# Recognition of a DUF7673 protein by an antibody Fv

The target, a DUF7673 domain-containing protein from Pseudomonadota: MIPGTSATTPPQRRPVILHVSFDEAGAAIGRLLAIAMPPTRAAETGASWKVADFLLAWWNGDECGHFPIIHLCNVDAVIAEDMLTIMAYLAQESTTYADAWGYRDAMGDLWVRYRGDPAEAV

The starting Fv: VH: QVQLVQSGAEVKKPGASVKVSCKASGYTYTEGLAHWVRQAPGQGLEWMGYIYLSIGVTNYHQNFKDRVTMTRDTSISTAYMELSRLRSDDTAVYYCARQGASRDTGDAFDPWGQGTTVTVSS VL: DIVMSQSPSSLSASVGDRVTITCKSSQSLYDDKQKKNALAWYQQKPGKSPKLLIYWASSRESGVPDRFSGSGSGTDFTLTISSLQPEDFATYYCQQSWDLFTFGQGTKLEIK

Predicted starting complex, target first:
């Protein structure tokens, strides 16, 4: 007689437990926009362009470029937390753009700053 | 063409607060930053801080960070600076000024408001 | 704060004179991303708000007469007015924008 066989339970998937409100997502976007558009040279960091890539990839990846996921390892933890906050919100809402928080003009400024070539753009 | 129109002169007693407004006319209100600069009688220009107009993020000079609050209301194209716990040496003209989001014109301030005279006397 | 020192604090000159105002910073203002110096010059007439003259150390703002020129790099900067006009008698300020914002103490240009 074989001793009782217990069912093998596959490893449970831990669901995303962070619920992100509209206001929390908006605040995270605003913080990232400020990092990506520093008003002085001293405020510019190696993270500024990585944050710009992140925001622009969401806005229009075909025209605005891509965000390599590895850059999450190369920014400060608080910046990575804001990126994850935005992504968690977008996972809840599949078609939301920065315009919903009134950031359309700020995203346009970001695009001009990092993707907008001079009038002679190649 | 953007013009910055500030609220009228104020007379305050020591210990009070003052809130100065700066209303933009034109179609580019939410681009860039609003700065606040003060000038005591016969003295030079003293930078107080800025607010990103499109996202509401602020940065205050160390000398003011405990007493100053900068806000904006994008629906009426208006920035605000509130200075609390006023003292007689806060007597000055308070200017708002704009820094554009473009790097083409540097980090300089253009245009400036007409200034708001704040007098603090016992 | 980056300290900005202007020289002279005041000067008297006549219409037609060439004047030079200097501005010195406590550290380099060279922006290695923009490849330009984060320095501006402003003109302020009595009872008026400042007016931008020069940005990026040497670029003239639109509408500024070509008798105004800016030069210098790093820590040493100069505003030159090649031939003074009556409307040029004012106070002039330099401003750094490399780390937050600091104005020089001003240079008052008076009629002799």
């Amino acid at each position: 007689m074989i001793p009782g066989t217990s069912a093998t339970t596959p490893p449970q998937r831990r669901p995303v437990i962070l619920h992100v409100s509209f206001d929390e997502a908006g605040a995270a976007i605003g913080r990232l926009l400020a990092i990506a558009m520093p008003p002085t040279r001293a405020a510019e960091t190696g993270a500024s362009w990585k944050v710009a890539d992140f925001l622009l990839a969401w806005w229009n990846g075909d025209e605005c470029g891509h965000f390599p996921i590895i850059h999450l390892c190369n920014v400060d933890a608080v910046i990575a937390e804001d990126m994850l906050t935005i992504m968690a919100y977008l996972a809840q809402e599949s078609t939301t753009y920065a315009d919903a928080w009134g950031y359309r003009d700020a995203m346009g400024d970001l695009w001009v700053r990092y993707r907008g070539d001079p009038a002679e753009a190649v | 063409q953007v013009q910055l129109v500030q609220s009228g002169a104020e007379v305050k007693k020591p210990g009070a607060s003052v809130k100065v407004s700066c209303k933009a006319s034109g179609y580019t209100y939410t681009e860039g930053l609003a700065h606040w600069v003060r000038q005591a009688p016969g003295q030079g220009l003293e930078w107080m801080g800025y607010i990103y107009l499109s996202i509401g993020v602020t940065n205050y000079h160390q000398n003011f960070k405990d007493r100053v609050t900068m806000t904006r209301d994008t629906s009426i194209s208006t920035a605000y600076m509130e200075l609390s716990r006023l003292r007689s040496d806060d007597t000055a003209v308070y200017y708002c000024a704009r820094q554009g989001a473009s790097r083409d014109t540097g980090d300089a301030f253009d245009p400036w408001g007409q200034g708001t005279t704040v007098t603090v006397s016992s | 704060d980056i300290v900005m020192s202007q020289s002279p604090s005041s000067l008297s000159a006549s219409v037609g004179d060439r004047v030079t105002i200097t501005c010195k910073s406590s550290q380099s203002l060279y922006d290695d991303k923009q490849k330009k110096n984060a320095l501006a010059w402003y003109q302020q007439k009595p009872g008026k708000s400042p007016k931008l003259l020069i940005y990026w150390a040497s670029s003239r703002e639109s509408g500024v007469p070509d008798r105004f020129s800016g030069s210098g790099s790093g820590t040493d900067f100069t505003l030159t007015i090649s031939s003074l006009q009556p409307e040029d008698f004012a106070t002039y300020y330099c401003q750094q924008s490399w780390d937050l914002f600091t104005f020089g103490q001003g240079t008052k240009l008076e009629i002799k």

The site centred on a target loop carrying Met37, Pro39 and Thr40, which led into the helical residues Arg41 and Ala42. Nearby helices presented Leu33 and Ala34 and the charged residues Asp109 and Arg113. All structures and outcomes here were predictions, with no laboratory measurement behind them.

Antibody residues carry the prefix H: (heavy) or L: (light) and are numbered sequentially along each chain; target residues have no prefix. Each mutant was made from, and compared with, the parent sequence, meaning the best design up to that point.

## CDR-L1 beside Arg41

L:Asp31Asn removed the charge from a side chain that had rested against Arg41 and formed a salt bridge with it. The mutant was predicted to bind more tightly and became the parent sequence. The asparagine only grazed Arg41 and Ala42, and the Fv shifted. H:Thr30 reached Asp109, H:Ser54 hydrogen-bonded to it, and H:Ile55 exchanged Ala34 and Tyr103 for Met37, while H:Tyr52 lost its bond to the Met37 backbone. The new seating may have been worth more than the salt bridge.

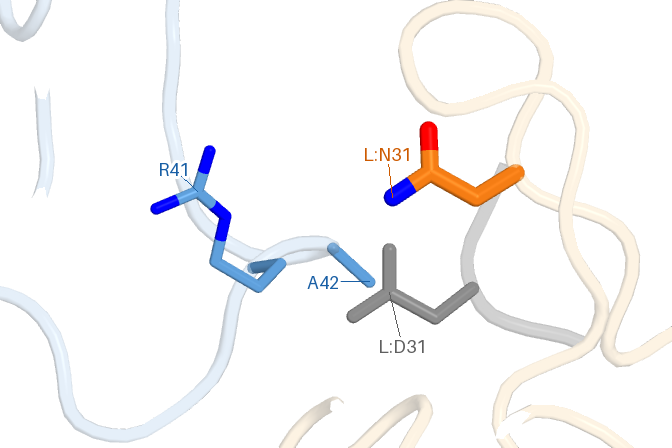
L:Asp31Asn beside Arg41 and Ala42, with the old side chain in gray, the new one in orange and target residues in blue. These views use one predicted model apiece and draw its polar contacts as dashes; the text goes by what most predictions agree on, which may be fewer bonds.

## The Pro39 loop and the Asp109 helix

H:Tyr50Trp enlarged a CDR-H2 ring that lay against Pro39. It ranked far lower, and the complex could not be modelled with confidence. Aromatic rings pack well on proline, but the bulkier indole may not have fitted the available space.

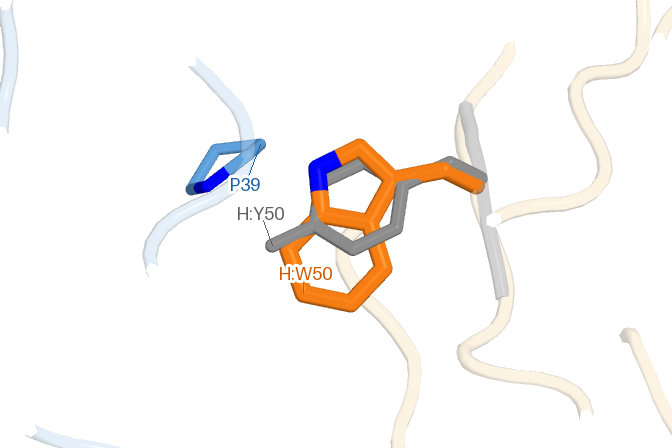
H:Tyr50Trp near Pro39, with the mutant laid onto the parent's pose.

In the same CDR, H:Ser54Met replaced a serine that touched Asp105 and Ala106 and hydrogen-bonded to Asp109. Predicted binding was much weaker. In a shifted pose, the methionine lay against Tyr103, and the H:Gly32 backbone lost its own bond to Asp109. A small hydroxyl probably suited this acidic surface in a way that a long nonpolar chain could not.

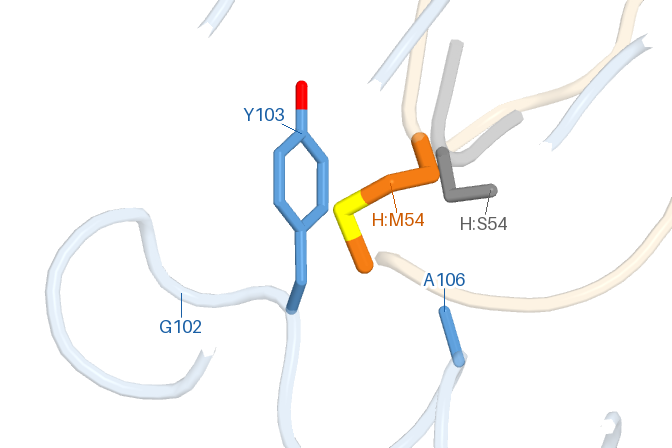
H:Ser54Met with Gly102, Tyr103 and Ala106, the parent laid onto the mutant's pose.

L:Phe101Leu exchanged the CDR-L3 ring covering Pro39 and Thr40 for a branched aliphatic group. By the model, this mutant was far less likely to bind. No reliable pose emerged, but the result suggested that the loop needed the reach or flat face of the ring as well as its hydrophobicity.

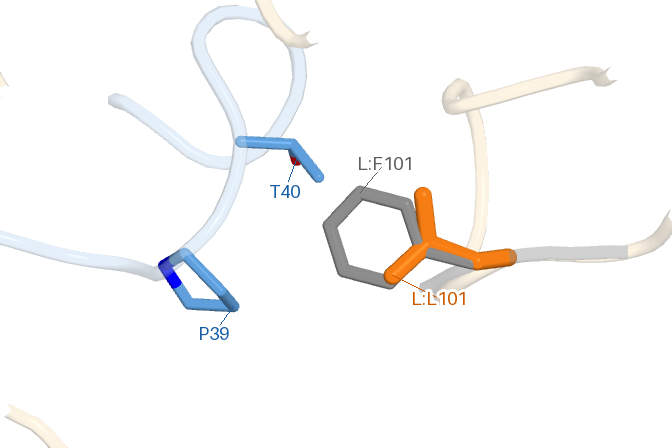
L:Phe101Leu near Pro39 and Thr40, superimposed on the parent's pose.

## CDR-H3 and CDR-H1 across the site

H:Ser102Trp put a large ring in CDR-H3 where serine had only brushed Val112. The mutant ranked lower. Tryptophan found no lasting partner, H:Thr30 parted from Asp109 and Val112, and the H:Glu31 backbone lost its bond to Asp109. The added bulk apparently disturbed neighbouring CDR-H1.

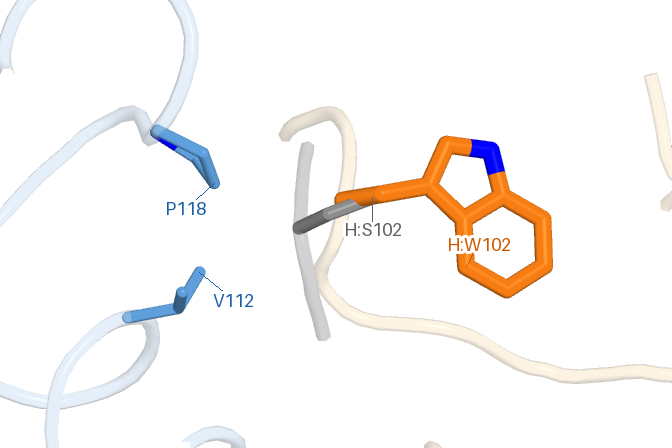
H:Ser102Trp with Val112 and Pro118.

H:Asp107Ala removed the carboxylate from a residue that touched Thr40 and hydrogen-bonded to the Arg41 backbone. It was predicted to bind far worse, and its placement on the target was uncertain. A methyl group cannot accept a hydrogen bond, so CDR-H3 had probably lost an anchor.

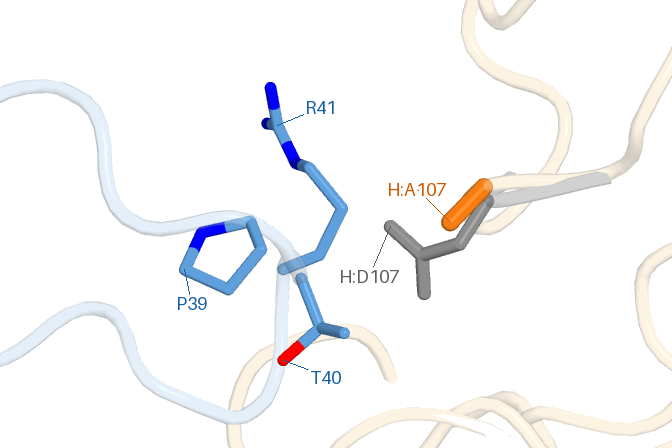
H:Asp107Ala near Pro39, Thr40 and Arg41, laid onto the parent's pose.

H:Gly32Lys added a positive side chain to a CDR-H1 residue whose backbone bonded to Asp109. The result was far inferior by the score. Lysine lay against Asp109 without forming a salt bridge, the backbone bonds from this position and H:Glu31 disappeared, and H:Thr30 lost contact with Asp109. Glycine had probably allowed a close main-chain approach that an opposite charge could not replace.

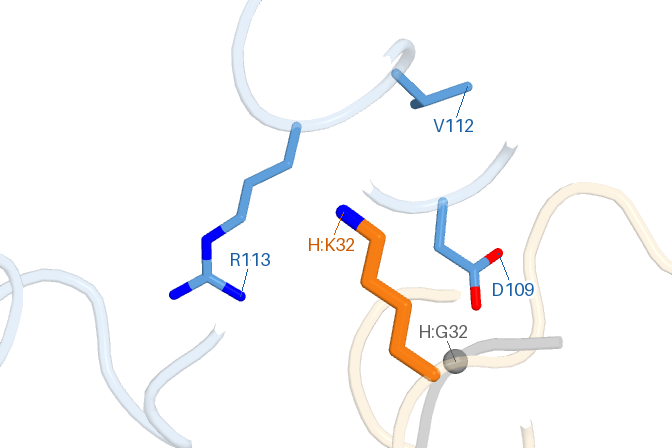
H:Gly32Lys with Asp109, Val112 and Arg113.

One position along, H:Leu33Ala shortened another of the side chains resting on Pro39. This mutant was predicted to bind much more weakly and gave no dependable pose. Alanine was presumably too short to complete the nonpolar enclosure of the proline.

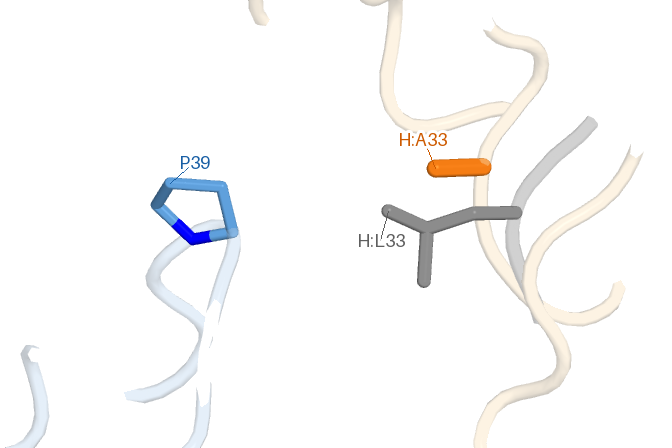
H:Leu33Ala beside Pro39.

H:Asp107Glu lengthened the acid at Thr40 and the Arg41 backbone by one methylene. It ranked far below the parent sequence. Glutamate kept both contacts, but the Fv moved: CDR-H2 regained its starting contacts with Ala34, Tyr103 and the Met37 backbone, while H:Thr30 left Asp109 and Val112 and H:Glu31 lost its backbone bond to Asp109. Together with the alanine mutant, this implied a need for a carboxylate held at the length of aspartate.

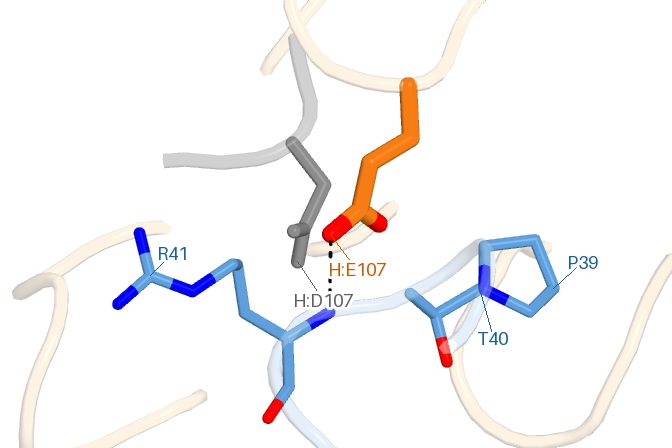
H:Asp107Glu with Pro39, Thr40 and Arg41.

## The charged surface around Arg41 and Glu44

L:Gln34Glu turned a CDR-L1 amide lying against Arg41 into an acid. The mutant was predicted to bind better, and the replacement was carried forward. The glutamate no longer rested on Arg41 and sat near Glu44, ordinarily an unfavourable pairing, while H:Tyr29 gained a contact with Pro118. The local contacts did not explain the improvement.

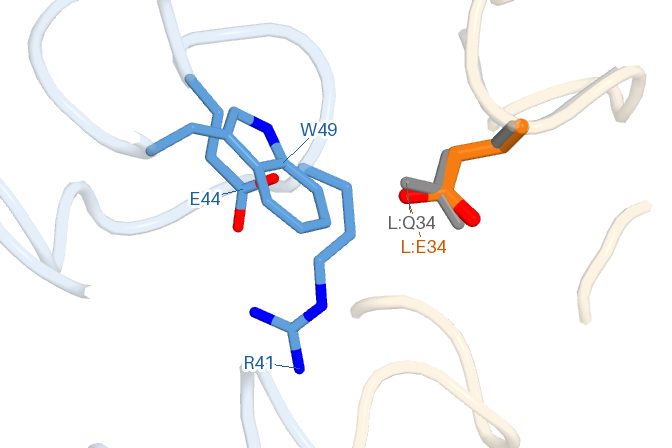
L:Gln34Glu with Arg41, Glu44 and Trp49.

H:Asp104Ser neutralized a CDR-H3 residue that had no consistent partner on the target. Predicted binding was essentially unchanged, and the parent sequence was retained. Serine likewise made no stable contact. The contact between H:Tyr29 and Pro118 disappeared, which suggested that it counted for little.

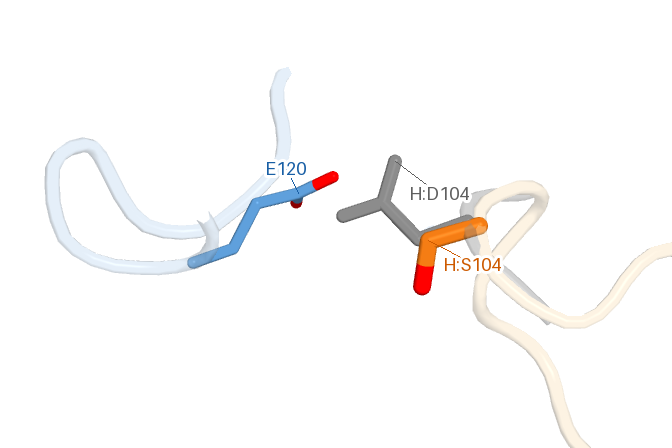
H:Asp104Ser with Glu120.

H:Gly106His introduced a ring where glycine had lightly touched Arg41. The model rated this mutant much less likely to bind. Histidine did not settle on the target, and although new contacts appeared elsewhere, including a bond from the L:Ser97 backbone to Thr40, both H:Thr30 and H:Gly32 lost their hold on Asp109. The shape of CDR-H3 may have depended on the small size or backbone freedom of glycine.

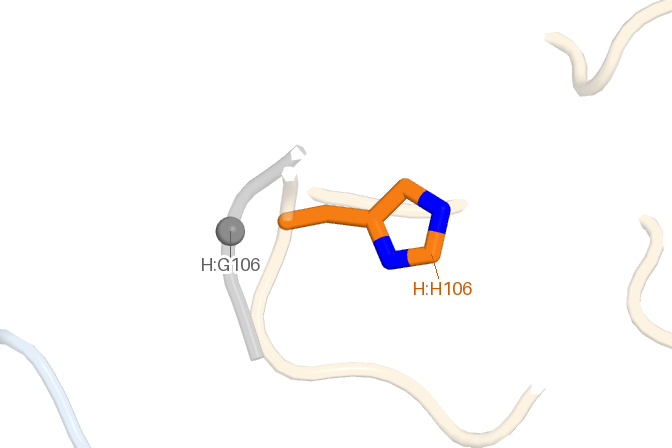
Close-up of H:Gly106His, with no target residue near enough to be drawn.

H:Arg103Asp reversed a charge in mixed surroundings. The arginine had formed a salt bridge with Glu44, bonded to the Arg113 backbone and lain against Arg41 and Trp49, though close to the positive charges of both target arginines. The mutant was inferior by the score. Aspartate made no persistent contact, and the backbones of H:Ala101 and H:Ser102 lost their bonds to Arg41. The reach and bonding of arginine seemed to outweigh the repulsion it met.

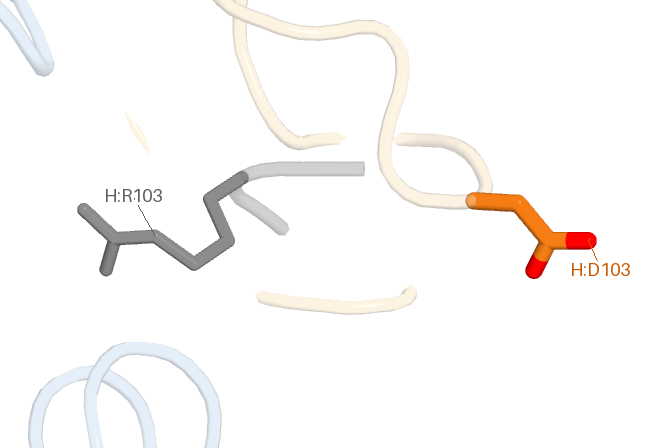
Close-up of H:Arg103Asp, with the parent laid onto the mutant's pose.

## Contacts at Met37 and Asp105

H:Tyr52Asn put a small amide in place of a CDR-H2 tyrosine that leaned on Met37 and hydrogen-bonded to Arg113. The mutant ranked higher and became the parent sequence. Asparagine only skimmed Met37, and no contacts were gained elsewhere. Relief of crowding was one possibility, but the contacts themselves gave no reason for the gain.

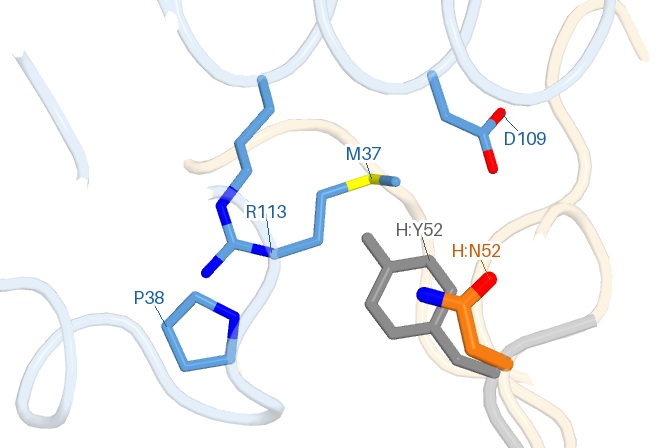
H:Tyr52Asn with Met37, Pro38, Asp109 and Arg113.

H:Glu31Phe replaced an acid that lay against the like-charged Asp105 and bonded through its backbone to Asp109. It ranked about level with the parent sequence and was not kept. Phenylalanine preserved both the packing and the backbone bond. Since removing the charge brought no clear benefit, the main chain probably mattered more here than the side chain.

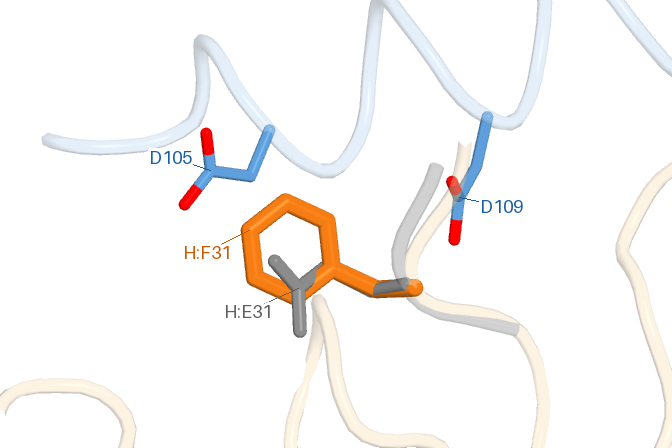
H:Glu31Phe with Asp105 and Asp109.

## Around Pro39 and Thr40

H:Tyr50His substituted a smaller, more polar ring for the tyrosine on Pro39. The mutant was predicted to bind far more weakly. Histidine did not maintain contact with the target, and L:Phe101 also came away from Pro39. With tryptophan disfavoured too, the position appeared to need a ring of about the size and character of tyrosine.

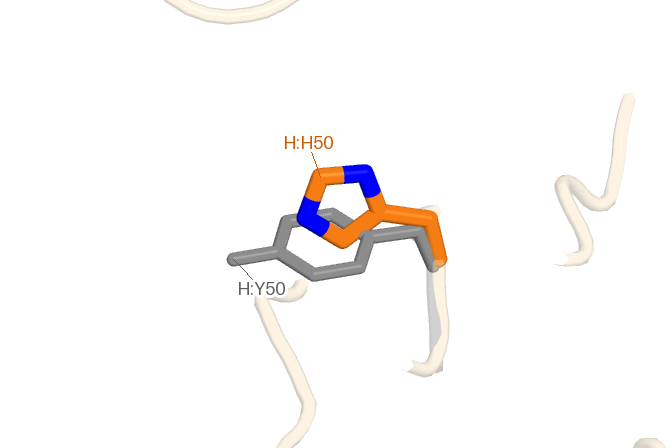
Close-up of H:Tyr50His, with the parent superimposed on the mutant's pose.

L:Ser97Gly removed a CDR-L3 side chain that made glancing contact with Thr40 and Ala42. By the model, the mutant was about as likely to bind as the parent sequence, which stayed in place. Glycine still grazed Thr40. The L:Trp98 backbone gained a bond to Thr40 while the H:Gly106 backbone lost one to Arg41, changes that may have offset each other.

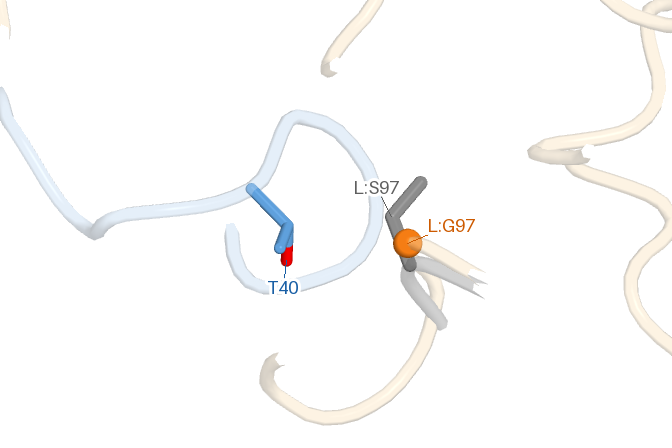
L:Ser97Gly beside Thr40.

## The interface as a whole

The best design was L:Asp31Asn/L:Gln34Glu/H:Tyr52Asn. It ranked far higher than the starting Fv, and its interface was modelled with confidence.

Its sequence: VH: QVQLVQSGAEVKKPGASVKVSCKASGYTYTEGLAHWVRQAPGQGLEWMGYINLSIGVTNYHQNFKDRVTMTRDTSISTAYMELSRLRSDDTAVYYCARQGASRDTGDAFDPWGQGTTVTVSS VL: DIVMSQSPSSLSASVGDRVTITCKSSQSLYNDKEKKNALAWYQQKPGKSPKLLIYWASSRESGVPDRFSGSGSGTDFTLTISSLQPEDFATYYCQQSWDLFTFGQGTKLEIK

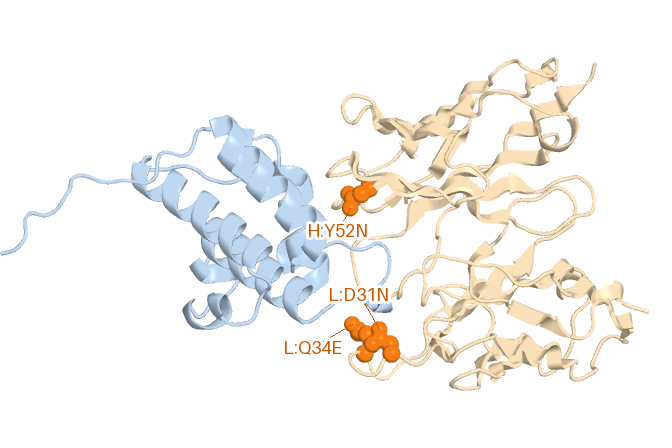
The whole final complex, with the target in pale blue, the Fv in pale orange and the side chains that differ from the start as orange spheres.

The predictions favoured a closely fitted nonpolar cradle for Pro39 and Thr40, built from leucine at H:33, tyrosine at H:50 and phenylalanine at L:101. Beside it, they favoured a short acid at H:107, which in the best design both bonded to the Arg41 backbone and formed a salt bridge with its side chain. The CDR-H3 main chain also bonded to Arg41, with glycine preferred at H:106 and a long, basic arginine at H:103 reaching Glu44 and Trp49. At Asp109, the preference was for close polar contact through the CDR-H1 backbone, with glycine at H:32, and through the small hydroxyl of H:Ser54.

There was more freedom elsewhere. Asparagine was preferred at L:31 and H:52, and glutamate at L:34, even though each gave up direct contacts, while H:31, H:104 and L:97 tolerated the replacements tried. On these predictions, a binder for this target should avoid resizing the side chains around Pro39, shortening or lengthening H:Asp107, reversing the charge of H:Arg103, and adding bulk at H:32, H:54, H:102 or H:106, where each larger residue cost CDR-H1 part of its modelled hold on Asp109.